# Antibody contacts on a bacterial DDE transposase domain protein

A glutamate on one of the target's helices sits among aromatic and polar side chains from the antibody's heavy chain. The target is a bacterial transposase DDE domain-containing protein, and the site runs from this helix across neighbouring strands and a short loop.

Target sequence: MKKTRFVSSDPELQLRGRLVRSLGALRKMLPGSFVERRRRCGRPNCRCADGQHLHSQYQLSVLAEGKLKTYNVPAAQAELVRHRVGLHRRFEKAAAMISALNLRRWLRQSKPREQ

Starting antibody Fv: VH: EVQLLESGGGLVQPGGSLRLSCAASGLFIGFYFMTWVRQAPGKGLEWVSGISGYSGRTYYADSVKGRFTISRDNSKNTLYLQMNSLRAEDTAVYYCAKFSQYELALSYWGQGTLVTVSS VL: DIQMTQSPSSLSASVGDRVTITCRSSQGINYHLAWYQQKPEKAPQSLIYAADILKSGVPSRFSGSGSGTDFTLTISNLQPEDFATYYCQQIQSLPMTFGGGTKVEIK

In silico complex, binder last:
């Protein structure tokens, strides 16, 4: 049996609780840069050769071990991958907000000397 | 609003040492690939060093490898460059910059701090 | 290391002109090229990433193109605030090397 979550009356702890609960929805985040590029395919007989009917290409680039690795993303997955990269941005924001909140609370409690 | 503020530049003799600091606000540097880029007077930009987010792996241009050390203190949200065995060719304005994994570019830059290596 | 060759090293132009700056890498870098603008006594500012995507807030008169090894920055309808030095940078691998820069001067 799971314990029922205790809801604090402290607004900072309520905010922190909401931010922490939101992290579960972010678990499928992807790193990197997702881009859509509109390009000619290079074939002279293709509609795209005139520059008016360009193909969409989707790519994910991730920096790993000092080098960018680039992955082609099938068009059928493009919206999903774009969304999952967006989850990573939301994760960074949530982490920053939780950290800032905890710093404010620690400073009030401990009153450390700033150097 | 993201701000990066470099400090610690100055005049130093060849063979000397200097420690540069980059104080950040509006972002937590521990998440990001942070870099040092330098520009000698009247010259172009040169990538010097980087430190990865989370893991803290460090990278150096060959021109500074073994003499410079990049580091960070996440509790102070500050990036450092320890420069030892300084040479005249190290004279430059040193910029702190944040790499954006989303844009694949150095998206935020400080205003720079001048290091002059001269006898 | 990947070398970046930028040309011209300088150019003179008038307000309203179209200018073109080229950047060539010593090996393939896919789309992993950024462009920066630097005004005197100021830090560089990001203009374009992924070869052809404008950073938010950058005027549409700036455009980038290219992939692989050959890249171009174009400024159409040059404005007084566009007189600056421009740098390309490859992001494909460390060290993330820059081109030598192009100074755009008023004629």

All structures and binding effects described here are computed, not measured. Numbering is sequential along each chain and follows no antibody scheme. Each design is compared with the parent sequence, the best so far, and replaces it only by coming out ahead.

## The helix face and adjoining strands

Heavy-chain Y59L/Y102M comes out behind in the prediction. In CDR-H3, Y102 lies against target V85, R89 and E92 and hydrogen-bonds to H88 and E92. Methionine keeps only the R89 contact and a backbone bond to target S33, and heavy-chain Q101 also loses its bond to E92. In CDR-H2, leucine hardly reaches target G66, where Y59 rested. Losing either ring could be responsible.

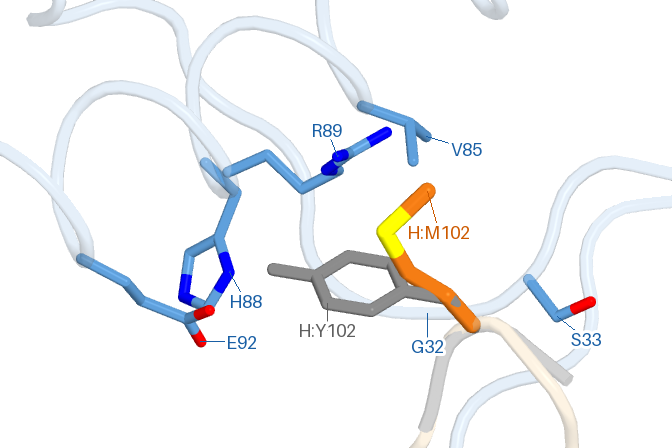
Heavy-chain Y102M, with the old side chain in gray, the new one in orange, and target residues including H88, R89 and E92 in blue. These views use one predicted model apiece and draw its polar contacts as dashes; the text goes by what most predictions agree on, which may be fewer bonds.

Heavy-chain F33L with light-chain Y31R is predicted to be neutral. The CDR-H1 leucine only grazes target L63, while the CDR-L1 arginine gives up target Q59 and sits against the like-charged R37. Light-chain contacts with target S61 and L68 also thin out. The contacts do not explain why these losses are tolerated.

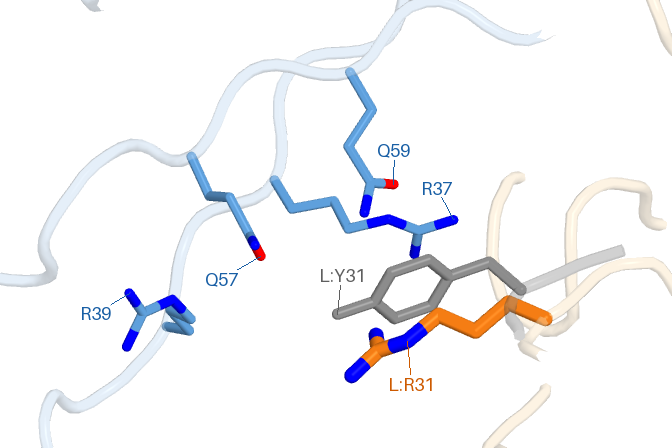
Light-chain Y31R beside target R37, R39, Q57 and Q59.

Heavy-chain Y59L/Y102E is far less likely to bind, by the model, which finds no reliable placement for the antibody. Glutamate removes the ring at heavy-chain 102 and may be repelled by target E92, although the accompanying leucine could contribute.

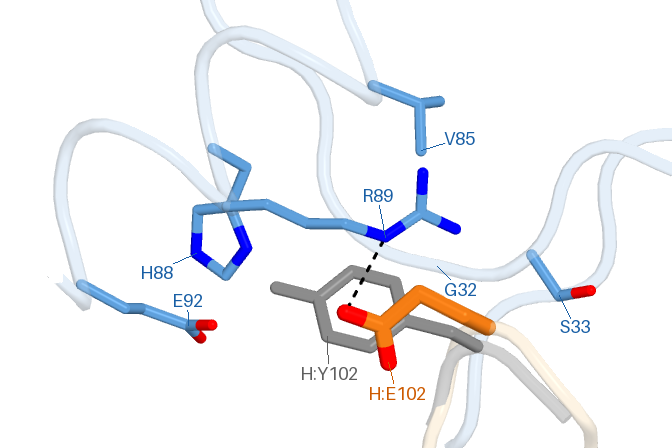
Heavy-chain Y102E with target S33, H88, R89 and E92.

## The strands facing the light chain

Heavy-chain L104M with light-chain H32L/D52S is predicted to be strongly deleterious. In the parent sequence, heavy-chain L104 touches target S33 and L68, light-chain H32 touches L68 and bonds to target S61, and light-chain D52 forms a salt bridge with target R37. Removing these polar partners may be costly, but the new complex is too uncertain to assign a cause.

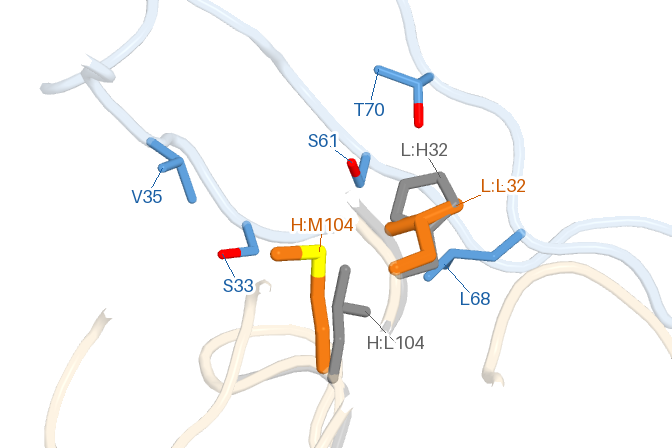
Heavy-chain L104M and light-chain H32L among target S33, V35, S61, L68 and T70.

Light-chain Y31W/I91Y comes out far behind in the prediction, with no dependable structure. Both replacements add bulk, Y31W where the tyrosine meets target R37 and Q59, and I91Y where CDR-L3 meets target L68. Crowding is a plausible cause.

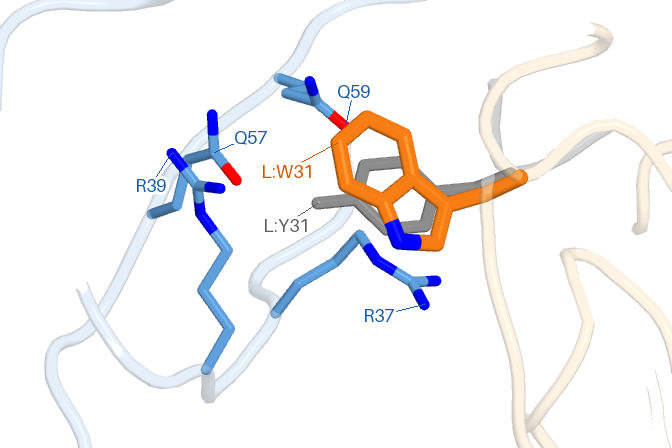
Light-chain Y31W near target R37, R39, Q57 and Q59.

With heavy-chain F31H and light-chain I91R, the design is less likely to bind, by the model. The CDR-H1 histidine loses the phenylalanine's contact with target E92 and only brushes A95. The arginine leaves target L68 to lie against L63 and bond to the G66 backbone. Heavy-chain F33 and light-chain M96 both lose L63, suggesting that the charge disrupts a hydrophobic cluster.

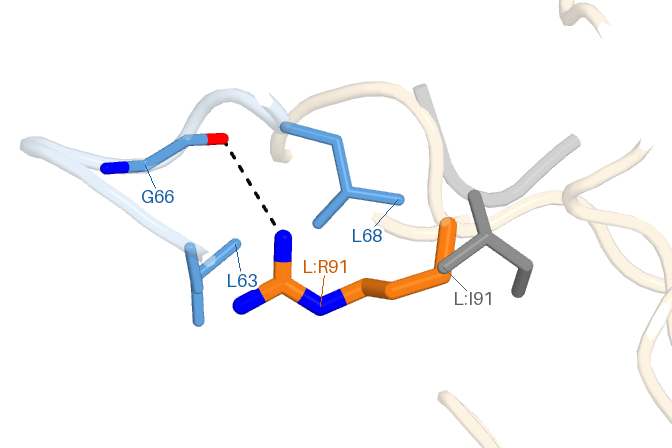
Light-chain I91R with target L63, G66 and L68.

## The target loop and its surroundings

Heavy-chain Y59W/Y102H comes out ahead in the prediction and becomes the parent sequence. The broader tryptophan covers target E65 as well as G66, and heavy-chain R57 gains a salt bridge to E65. Histidine keeps the bonds to target S33 and H88, adds one to the G32 backbone, and rests against H88 and R89. Together these gains apparently outweigh the lost bonds from heavy-chain 101 and 102 to target E92, though neither replacement can be credited alone.

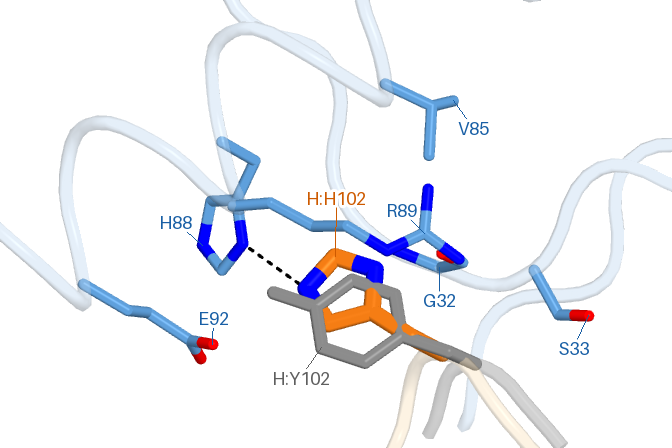
Heavy-chain Y102H among target G32, S33, H88, R89 and E92.

Heavy-chain R57P with light-chain S93M comes out level in the prediction. Proline in CDR-H2 removes the salt bridge to target E65, while methionine in CDR-L3 touches target K67 as serine did. That bridge may therefore contribute little.

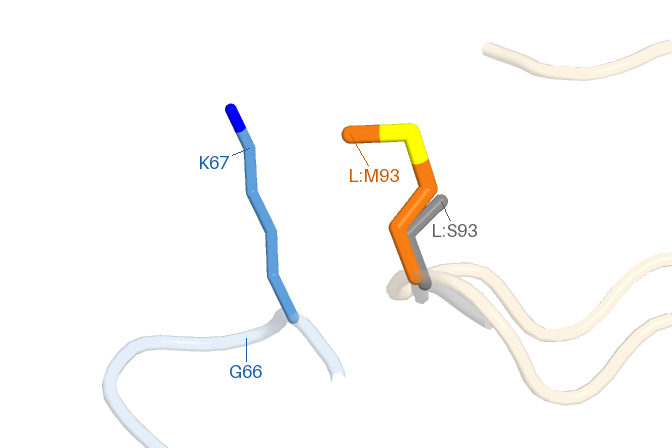
Light-chain S93M next to target G66 and K67.

Heavy-chain F99V with light-chain Y31P is predicted to be deleterious. The smaller valine in CDR-H3 scarcely reaches target L63, and proline keeps contact with target R37. Nearby, light-chain H32 loses its bond to target T70, and light-chain A50 and D52 lose their hydrogen bond and salt bridge to R37. Poorer cover of L63 or a reshaped CDR-L1 could account for the result.

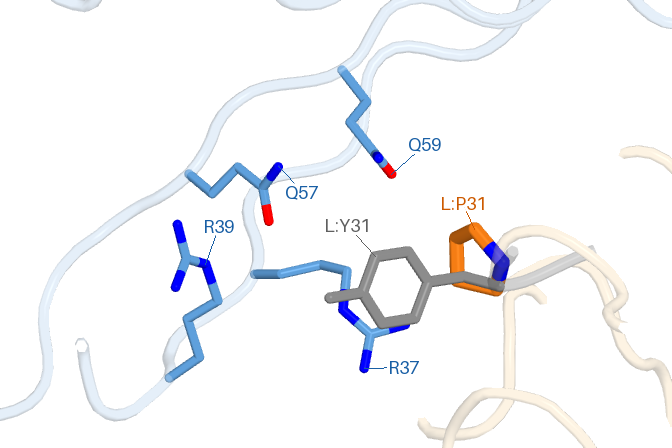
Light-chain Y31P with target R37, R39, Q57 and Q59.

Heavy-chain R57S alone is predicted to be neutral. Serine makes no lasting target contact, which supports the inference that the bridge to target E65 is dispensable. The links from light-chain A50 and D52 to target R37 also disappear, perhaps offset as heavy-chain Q101 reaches target P31 and light-chain Y31 bonds to target Q59.

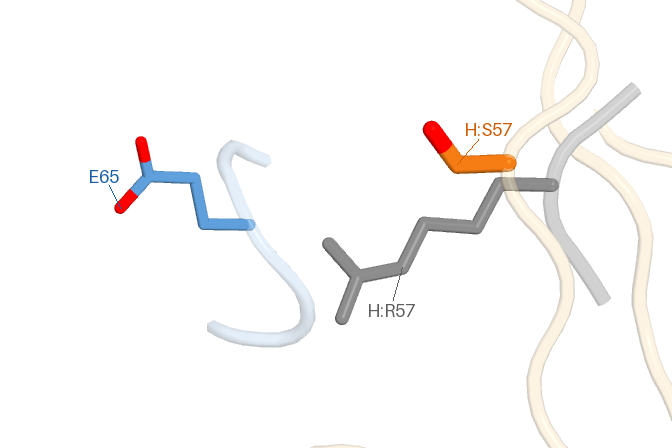
Heavy-chain R57S and target E65.

## The helix edge and the CDR3 loops

Heavy-chain F31I makes the design more likely to bind, by the model, and is carried forward. In the parent sequence the phenylalanine rests on target A95, whereas isoleucine lies against E92. Heavy-chain F28 now reaches target S99, and light-chain Y31 bonds to target Q59. The compact, branched side chain may let CDR-H1 settle better along the helix.

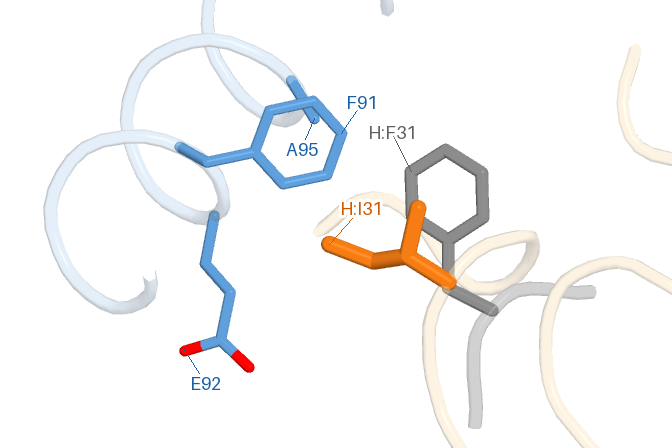
Heavy-chain F31I beside target F91, E92 and A95.

Light-chain S93R leaves the design about as likely to bind, by the model. Arginine keeps the contact with target K67 but brings a like charge close to it. With serine, methionine and arginine all accommodated, this position appears permissive.

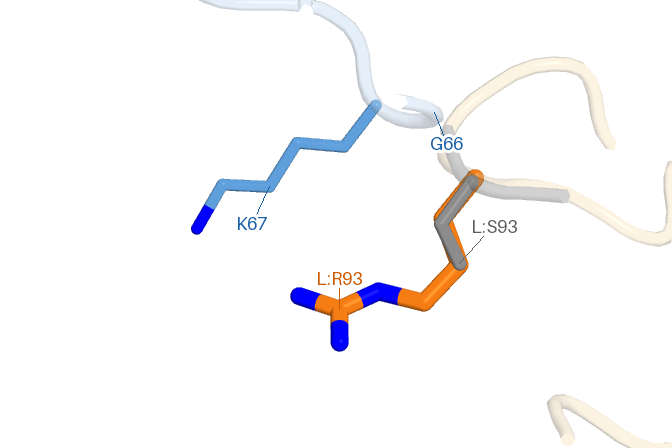
Light-chain S93R near target G66 and K67.

Heavy-chain L104P with light-chain L94V is predicted to be beneficial, and both enter the parent sequence. Proline still touches target S33 and L68, and valine preserves the packing and backbone bond with target G66. Elsewhere, heavy-chain E103 gains a salt bridge to target R89, while light-chain H32 loses its bond to target S61. Since the replaced residues keep their partners, the gain may come from loop shape or stiffness.

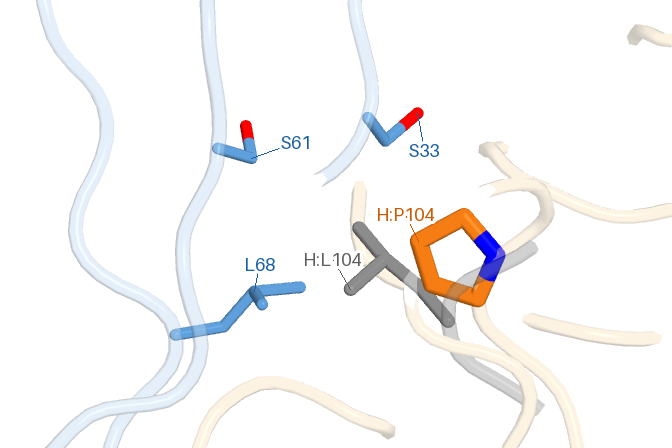
Heavy-chain L104P with target S33, S61 and L68.

Heavy-chain Y32H with light-chain Y31R/Q92D comes out ahead in the prediction, and all three are kept. Aspartate retains the backbone pairing with target L68 and adds a salt bridge to K67, while histidine touches target E92 as tyrosine did. Arginine gives up the light-chain tyrosine's contacts with target R37, R39 and Q59, and sits near R37's positive charge.

Elsewhere, heavy-chain Q101 regains its bond to target E92, and light-chain H32 bonds to the target L68 backbone. The heavy chain loses the H102 bond to target H88, the E103 bridge to target R89 and the P104 contact with target L68. The new charge pair is a plausible source of the gain, but no design isolates it.

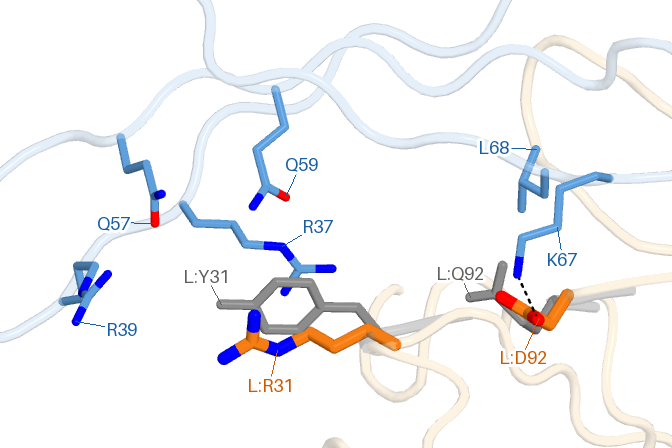
Light-chain Y31R/Q92D with target R37, R39, Q59, K67 and L68.

## The whole interface

The best design combines heavy-chain F31I/Y32H/Y59W/Y102H/L104P with light-chain Y31R/Q92D/L94V. It comes out far ahead of the start in the prediction, with a confidently modelled interface.

Final sequence: VH: EVQLLESGGGLVQPGGSLRLSCAASGLFIGIHFMTWVRQAPGKGLEWVSGISGYSGRTWYADSVKGRFTISRDNSKNTLYLQMNSLRAEDTAVYYCAKFSQHEPALSYWGQGTLVTVSS VL: DIQMTQSPSSLSASVGDRVTITCRSSQGINRHLAWYQQKPEKAPQSLIYAADILKSGVPSRFSGSGSGTDFTLTISNLQPEDFATYYCQQIDSVPMTFGGGTKVEIK

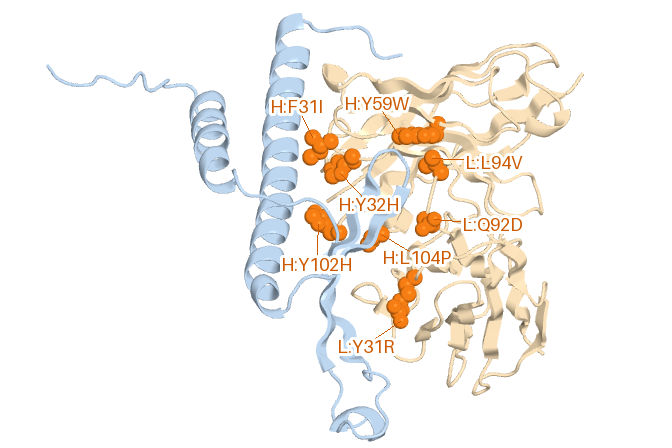
The final complex, with the target in pale blue, the antibody in pale orange and side chains that differ from the start as orange spheres.

Along the target helix, the predictions favor isoleucine at heavy-chain 31 and a hydrogen-bonding ring at heavy-chain 102, which joins heavy-chain Q101 in linking target G32, S33 and E92. On the strands, they favor hydrophobic cover of target L63 by heavy-chain F99 and light-chain M96, with light-chain I91 and H32 against target L68. Around the loop, they favor a broad aromatic at heavy-chain 59, backbone bonds from light-chain 92 and 94, and probably an acid facing target K67.

Heavy-chain 57 and light-chain 93 appear tolerant. The replacements to avoid, each seen only in combination, are methionine or glutamate at heavy-chain 102, smaller aliphatic residues at heavy-chain 59 or 99, tyrosine or arginine at light-chain 91, tryptophan or proline at light-chain 31, and light-chain H32L/D52S together with heavy-chain L104M.